Edits to a helical minibinder against a Ferroplasmaceae dehydrogenase

The starting design was an 80-residue minibinder that lay against a largely helical face of a dehydrogenase from Ferroplasmaceae, whose sequence here may cover just one domain. All structures and binding changes described are a computational model's predictions, not experimental observations.

Target: MSEILEIAKMDPEKRKDEMLKLLGEILKQDDNTKVSTMKNLIMEMSKADDKTYIGLCTTNMTIASSLPDNQLSAFVSLRMRANSELPDDIKSRDMKMIQETLNELPADVKQRMMKFMGN

Starting design: MSSFKKNSKEIKKRIARYIKEMKEKEEYLKLLDKKRRENYYRLVKMFENGEDFTEKEYNLLTGLVLQLFIEEVEAKRKAA

The two are predicted to dock like this:
């Protein structure tokens, strides 16, 4: 089982801690490598069931929602660029999982994320 | 985060580690907006006083950890 799938199945607080570490490592990479790494992570997440996928998305959006506007905007841009470069079936499922996650988020977190996602 | 347990042993260990990591990056605090710098000092003081963190305060802490890390990375990239 890949590292991202293992993280996604952890309890929410441990998952958050592990994602902070992983995001830290990703952010050290140059822009092209960041996108490639993010694409590979989404490809691995496509192997998970919907509950696991949504759980990880919830964690990541909660973390991102605490960032200042410029950093949240950059994070969303990176995530959407990675999505746009995925094979069509994986891209479509990723968009579905993102939407389902948004529907389950606390209102303040959802509103913050929606501001930067072009909706 | 329905599973958040106020002041559990694991949460206290994570808070301590996050505080240590942020202190290692104090030179980048000047890059944060005033409100976030004030939150940094307040959370550090709470930790040093042994005060319990609410879930909101824990979320502020994790957000500051990531923000300081991003500022450090960007500053080093700009300097290179």
């Amino acid at each position: 089982m890949s590292e991202i799938l293992e993280i996604a199945k952890m309890d929410p607080e441990k998952r958050k801690d592990e994602m902070l570490k992983l995001l830290g490592e990703i952010l050290k990479q140059d822009d092209n490598t960041k996108v490639s790494t993010m694409k590979n992570l989404i490809m691995e997440m496509s192997k998970a069931d919907d509950k696991t996928y949504i759980g990880l998305c919830t964690t990541n959006m909660t973390i991102a929602s605490s960032l200042p506007d410029n950093q949240l905007s950059a994070f969303v841009s990176l995530r959407m660029r990675a999505n746009s470069e995925l094979p069509d079936d994986i891209k479509s499922r990723d968009m579905k999982m993102i939407q389902e996650t948004l529907n389950e988020l606390p209102a303040d977190v959802k509103q913050r994320m929606m501001k930067f996602m072009g909706n | 985060m329905s599973s958040f347990k106020k002041n559990s042993k694991e949460i206290k260990k994570r808070i301590a580690r996050y505080i240590k990591e942020m202190k290692e990056k104090e030179e980048y605090l000047k890059l944060l907006d005033k409100k976030r710098r004030e939150n940094y000092y307040r959370l550090v003081k709470m930790f040093e006083n042994g005060e319990d963190f609410t879930e909101k305060e824990y979320n502020l802490l994790t957000g500051l950890v990531l923000q300081l890390f991003i500022e450090e990375v960007e500053a080093k990239r700009k300097a290179a």

The binder's first helix brought Arg14, Arg17 and Tyr18 to the target's Asp17, and Arg36 reached from the second helix to the target's Ser66 and Pro68. Along the third helix, Thr62, Leu66 and Ile70 met a hydrophobic patch including target Leu20, Leu27 and Leu67, flanked by hydrogen bonds from binder Asn59, Glu71 and Arg77. Every edit was made in the binder, and each mutant was compared with the baseline, the best design up to that point.

1. Gln67Phe was predicted to be harmful. The glutamine had packed against target Pro68, and the ring kept that contact while also reaching target Gln71. Elsewhere, binder Thr62 lost its hydrogen bond to target Lys16. This partly polar edge may offer an aromatic ring little reward.

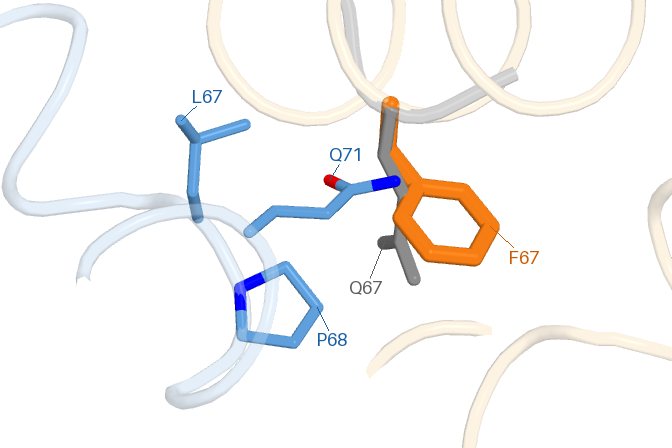
Gln67Phe beside target Leu67, Pro68 and Gln71, with the old side chain gray, the new one orange and target residues blue. Dashes in these pictures mark polar contacts in a single prediction; the discussion ignores those that don't recur across predictions.

2. Ser3Ala, Lys5Pro and Tyr18Phe together ranked far lower, and the model could not place the mutant reliably. Binder Ser3 and Lys5 had made little or no contact, whereas Tyr18 had packed on target Leu20 and hydrogen-bonded to Asp17. Phenylalanine lacks the hydroxyl for that bond, a plausible but unisolated cause.

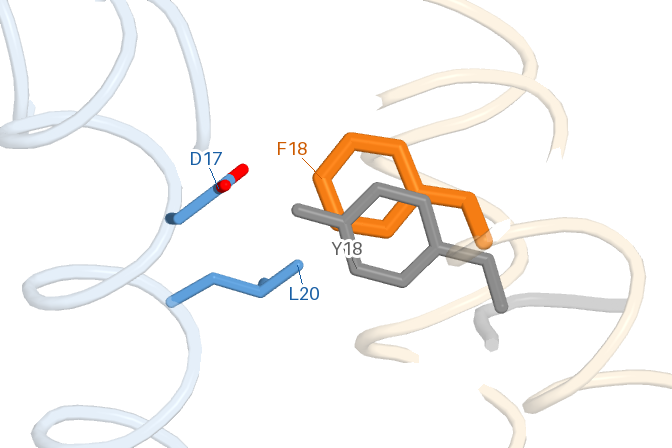
Tyr18Phe with target Asp17 and Leu20.

3. Arg17Thr with Ile70Pro underperformed badly in silico, leaving no trustworthy pose. The arginine had formed a salt bridge with target Asp17, and the isoleucine had packed against target Leu27, Leu67 and Gln71. Threonine has no charge to offer, and proline probably disturbed the third helix.

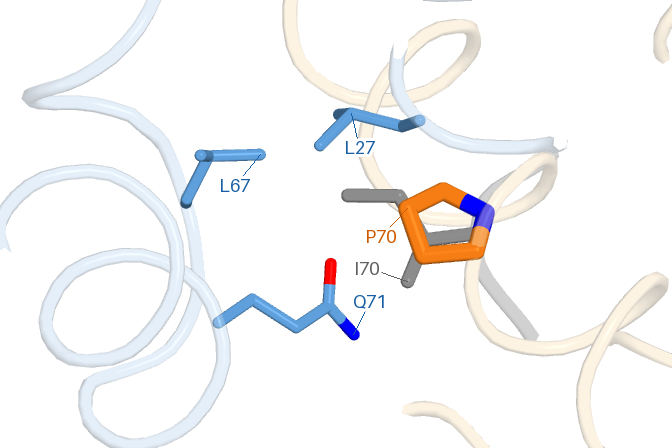
Ile70Pro with target Leu27, Leu67 and Gln71.

4. The combination of Arg17Met, Arg36Leu and Gln67Asn was predicted to be very harmful, and its placement was uncertain. It shortened the side chain on target Pro68 and removed two arginines, one paired with target Asp17, the other bonded to the backbone of target Ser66. Neither hydrophobic replacement could supply those polar interactions.

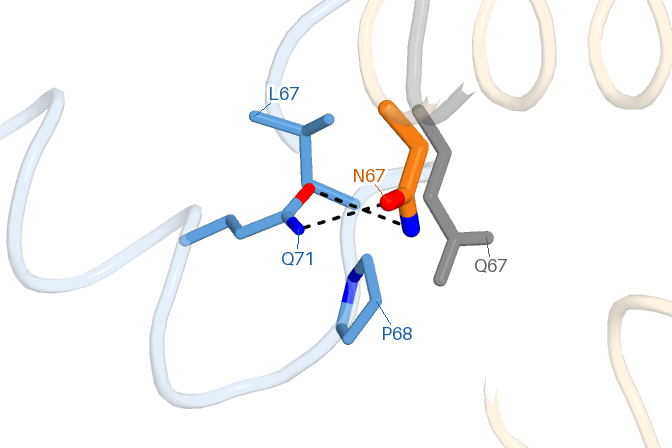
Gln67Asn with target Leu67, Pro68 and Gln71.

5. A mutant carrying Arg14Ala, Glu71Ile and Glu74Tyr ranked much lower, with no dependable binding mode. Binder Arg14 had made a salt bridge to target Asp17, and binder Glu71 a hydrogen bond to target Gln71; Glu74 had no consistent partner. Stripping polar groups from both ends of the interface may have been too costly.

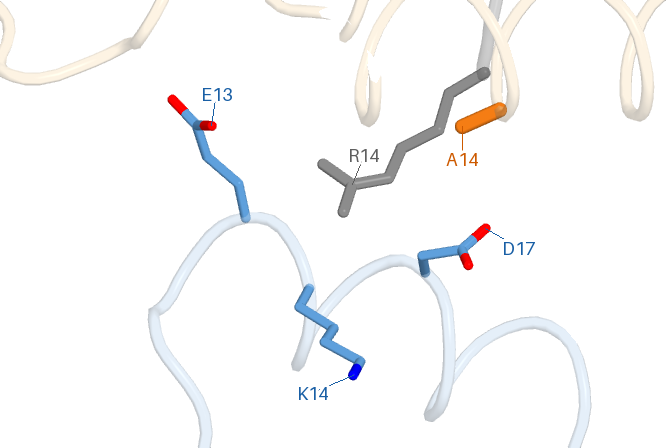
Arg14Ala with target Glu13, Lys14 and Asp17.

6. Arg36Leu paired with Thr62Val fell far below the baseline in silico and could not be docked with confidence. Valine keeps threonine's shape but not the hydroxyl that had bonded to target Lys16. Leucine again gave up the bond to the target's Ser66 backbone, making it a recurring suspect.

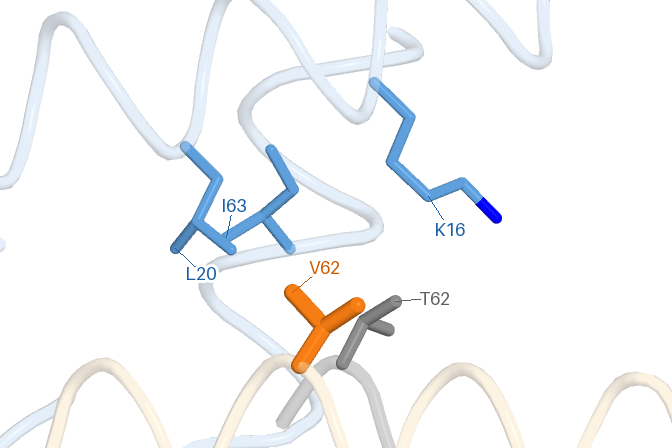
Thr62Val with target Lys16, Leu20 and Ile63.

7. Ser3Lys alone was predicted to be helpful and became the baseline. The serine, in the binder's N-terminal loop, had only grazed target Pro12 and Glu13, and the lysine found no lasting partner. The contacts did not explain the gain.

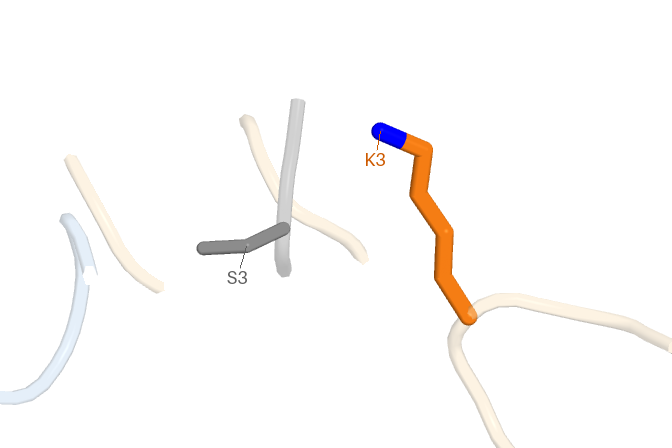
Ser3Lys, with the old binder laid onto the new pose and no target residue close enough to be drawn.

8. Gly63Asp with Val73Leu ranked far lower and yielded no convincing complex. The binder's glycine had just brushed target Ser66 and Leu67, while its valine had packed on target Lys28. Both edits added bulk to the third helix, and a charged aspartate may have been hard to accommodate at so close an approach.

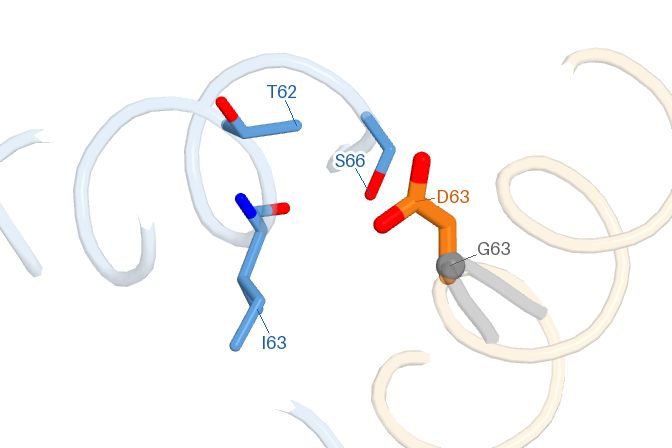
Gly63Asp with target Thr62, Ile63 and Ser66, the mutant laid onto the earlier design's pose.

9. Arg36Leu, now with Thr62Glu, was predicted to be strongly harmful, and the pose was again unresolved. Glutamate might in principle pair with target Lys16, but the threonine had also packed on target Leu20, a poor neighbour for a charge. The missing Arg36 bond to the target backbone could equally have been responsible.

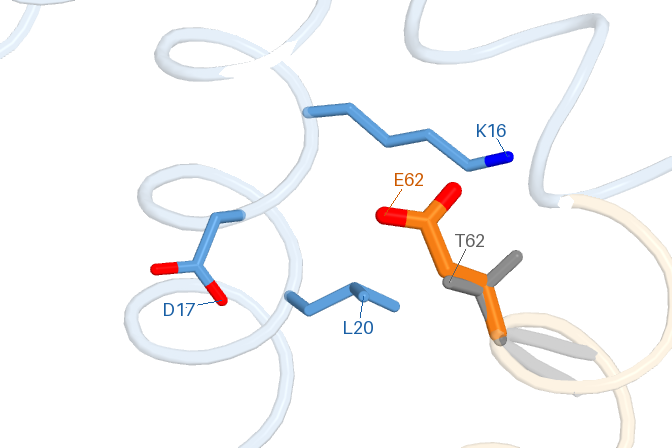
Thr62Glu with target Lys16, Asp17 and Leu20, the mutant laid onto the earlier design's pose.

10. Asn59Lys and Arg77Gln underperformed by a wide margin in silico, without a reliable pose. The asparagine had hydrogen-bonded to target Lys16, which a lysine would tend to repel. The arginine had bonded to the backbone of target Leu27 and Gln29, despite nearby Lys34, and glutamine may have been too short to do so.

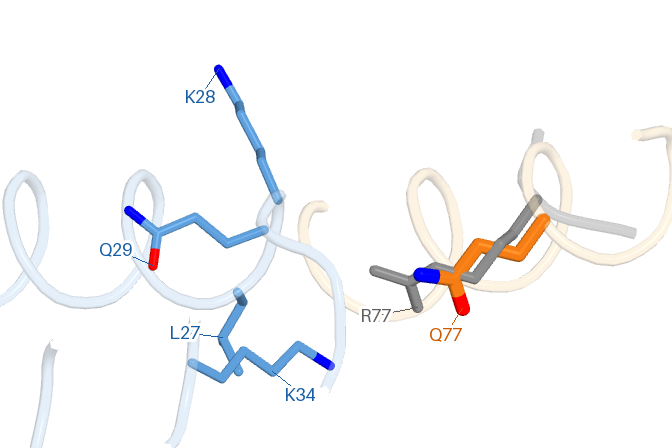
Arg77Gln with target Leu27, Lys28, Gln29 and Lys34.

11. With Tyr18Ile and Glu71Ser, the mutant ranked far lower and had no well-defined position on the target. Isoleucine could not reproduce the tyrosine's hydrogen bond to target Asp17, and serine probably lacked the glutamate's reach to target Gln71.

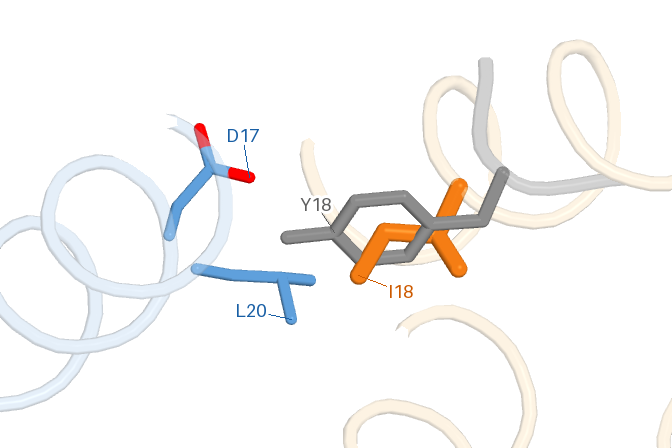
Tyr18Ile with target Asp17 and Leu20.

12. Arg14Gln, Arg17Met and Tyr18Gln were together predicted to be highly harmful, and no credible complex emerged. All three original residues had converged on target Asp17. Glutamine can donate hydrogen bonds, but it presumably could not make up for two salt bridges and the ring on target Leu20.

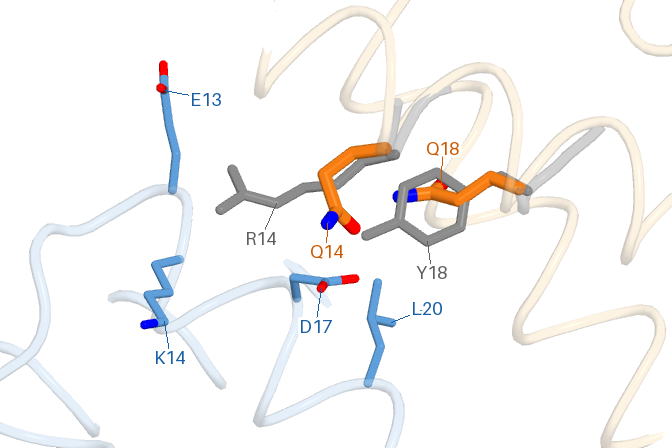
Arg14Gln and Tyr18Gln with target Glu13, Lys14, Asp17 and Leu20, the mutant laid onto the earlier design's pose.

13. Thr62Ile with Phe69Lys outperformed the baseline in silico, and both edits were carried forward. Isoleucine gave up the hydrogen bond to target Lys16 but still packed on Lys16 and Leu20, and added target Ile63. The phenylalanine had rested on target Gly24 and Lys28, whereas the lysine only skimmed the surface. Binder Val65 and Leu66 gained packing on target Leu20 and Leu23, respectively, and binder Asn59 a backbone hydrogen bond to target Ser66. The helix seemed to settle better into the hydrophobic patch, though neither edit could be credited alone.

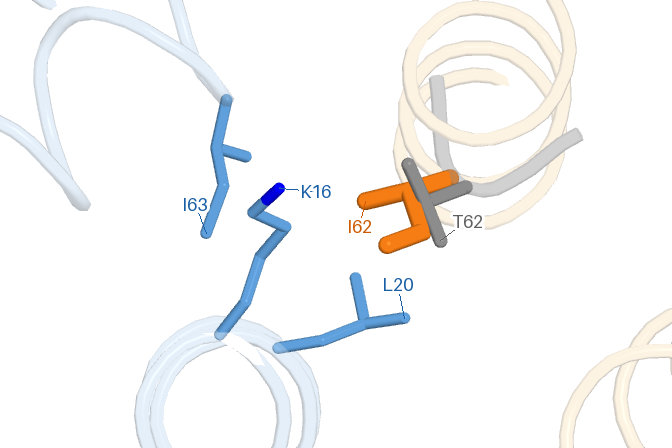
Thr62Ile with target Lys16, Leu20 and Ile63.

14. Gln67Tyr, Lys69Gln and Ile70Gly ranked much lower. The tyrosine packed on target Pro68 and Gln71 as its predecessor had, and binder position 69 remained marginal. Glycine, however, lost the packing on target Leu67 and Gln71 and scarcely reached Leu27. That gap, with glycine's poor helix propensity, probably outweighed new polar contacts, including a salt bridge from binder Glu55 to target Lys16.

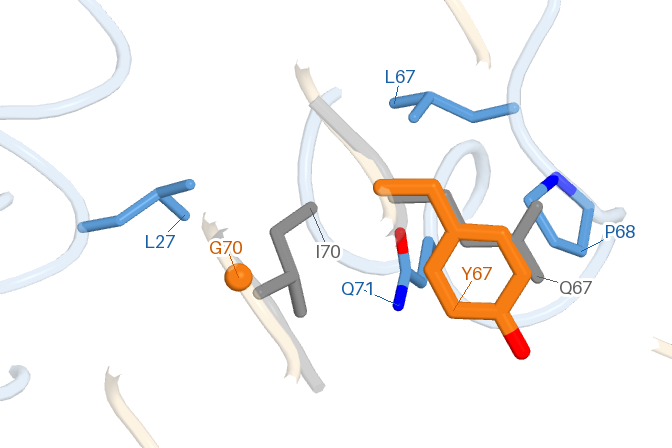
Gln67Tyr and Ile70Gly with target Leu27, Leu67, Pro68 and Gln71.

15. Arg17Asp with Lys69Ile was predicted to be harmful. The charge reversal removed a salt bridge to target Asp17 and left the new aspartate without a partner, while the isoleucine only grazed target Gly24 and Lys28. Binder Glu55 and Tyr58 gained polar contacts with target Lys16 and Asp17, but binder Ile11 and Leu66 lost packing on target Glu13 and Leu23. Putting acid near acid was a likely cost.

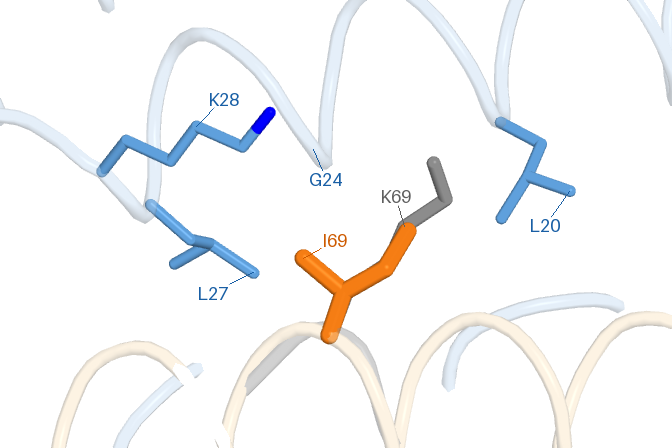
Lys69Ile with target Leu20, Gly24, Leu27 and Lys28.

16. The mutant with Ile11Thr, Leu61Ala and Gln67Asn ranked higher and became the baseline. Threonine hydrogen-bonded to target Glu13, where isoleucine had merely packed, and binder Arg14 gained a salt bridge to the same glutamate. Asparagine stayed on target Pro68 and added side-chain and backbone hydrogen bonds to target Gln71. Binder position 61 made no steady contact either way. Better polar pairing plausibly outweighed losses such as binder Phe4's packing on Glu13. Gln67Asn had also been in mutant 4, whose poor showing may therefore have come from its arginine edits.

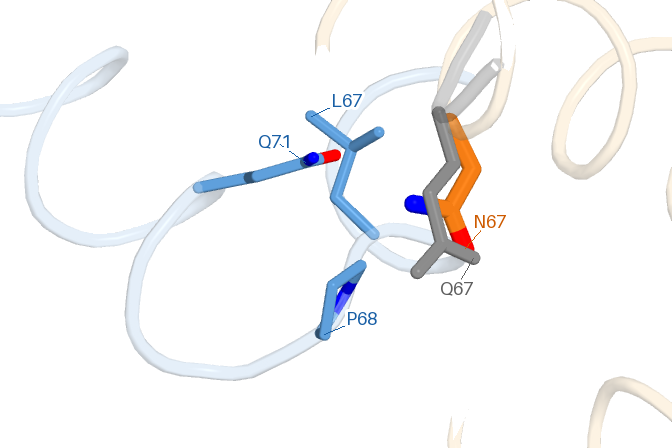
Gln67Asn with target Leu67, Pro68 and Gln71.

17. Thr11Asn, Glu55Thr and Leu66Ile underperformed heavily in silico. Asparagine packed on target Glu13 without the hydrogen bond, and binder Arg14 lost its salt bridge there. Threonine could not maintain Glu55's salt bridge to target Lys16. Isoleucine kept target Leu20 and Leu23 but traded Leu67 for Leu27, as did binder Ile70. Weaker polar anchoring and shifted packing may both have contributed.

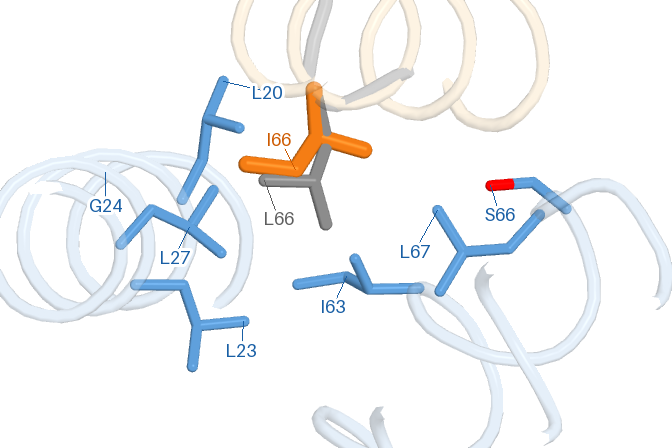
Leu66Ile with target Leu20, Leu23, Gly24, Leu27, Ile63, Ser66 and Leu67.

18. Tyr18Lys with Leu66Pro was predicted to be very harmful, leaving the binder's placement unsettled. Lysine might pair with target Asp17 but lacks the ring that had packed on Leu20. Proline replaced a leucine set among target Leu20, Leu23 and Leu67, and probably distorted the helix at the heart of the interface.

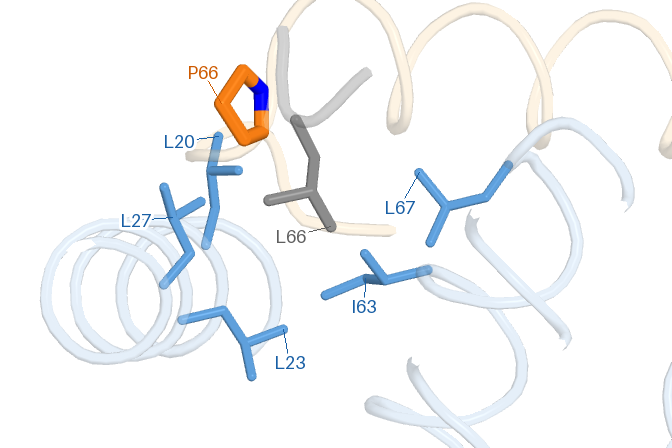
Leu66Pro with target Leu20, Leu23, Leu27, Ile63 and Leu67, the mutant laid onto the earlier design's pose.

The best design overall was mutant 16, which carried Ser3Lys, Ile11Thr, Leu61Ala, Thr62Ile, Gln67Asn and Phe69Lys. It ranked far higher than the starting design, and its interface was predicted with confidence.

Final design: MSKFKKNSKETKKRIARYIKEMKEKEEYLKLLDKKRRENYYRLVKMFENGEDFTEKEYNLAIGLVLNLKIEEVEAKRKAA

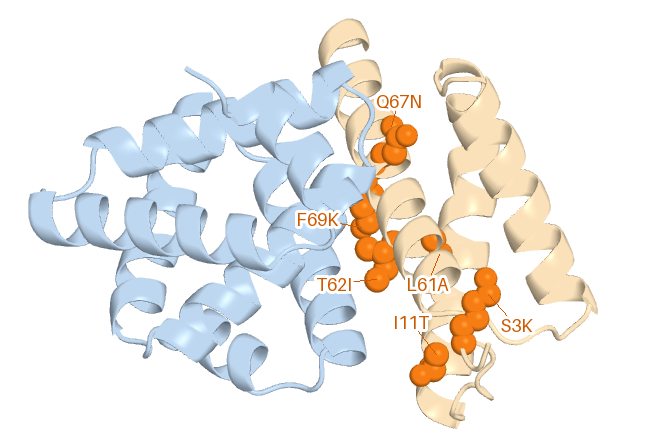
The whole final complex, with the target pale blue, the binder pale orange and side chains that differ from the start as orange spheres.

The predictions favored a hydrophobic centre bordered by matched polar groups, although most edits came in combinations, so individual preferences remain inferences. At the centre, binder Ile62, Val65, Leu66, Ile70 and Val73 supplied aliphatic side chains to target Leu20, Leu23, Leu27, Ile63 and Leu67. The target's acidic Glu13 and Asp17 suited hydroxyls and positive charges, from binder Thr11, Arg14, Arg17 and Tyr18, while target Lys16 suited binder Glu55 and Asn59. Target Gln71 was served by hydrogen-bonding partners, binder Asn67 and Glu71, and the long side chains of binder Arg36 and Arg77 reached the target's backbone.

The predictions argued against proline or glycine in place of the third helix's packing residues, an aromatic ring at binder position 67, and probably bulk at binder position 63. They also disfavored placing like charges against target Lys16 or Asp17, and removing the arginines and tyrosine gathered around Asp17.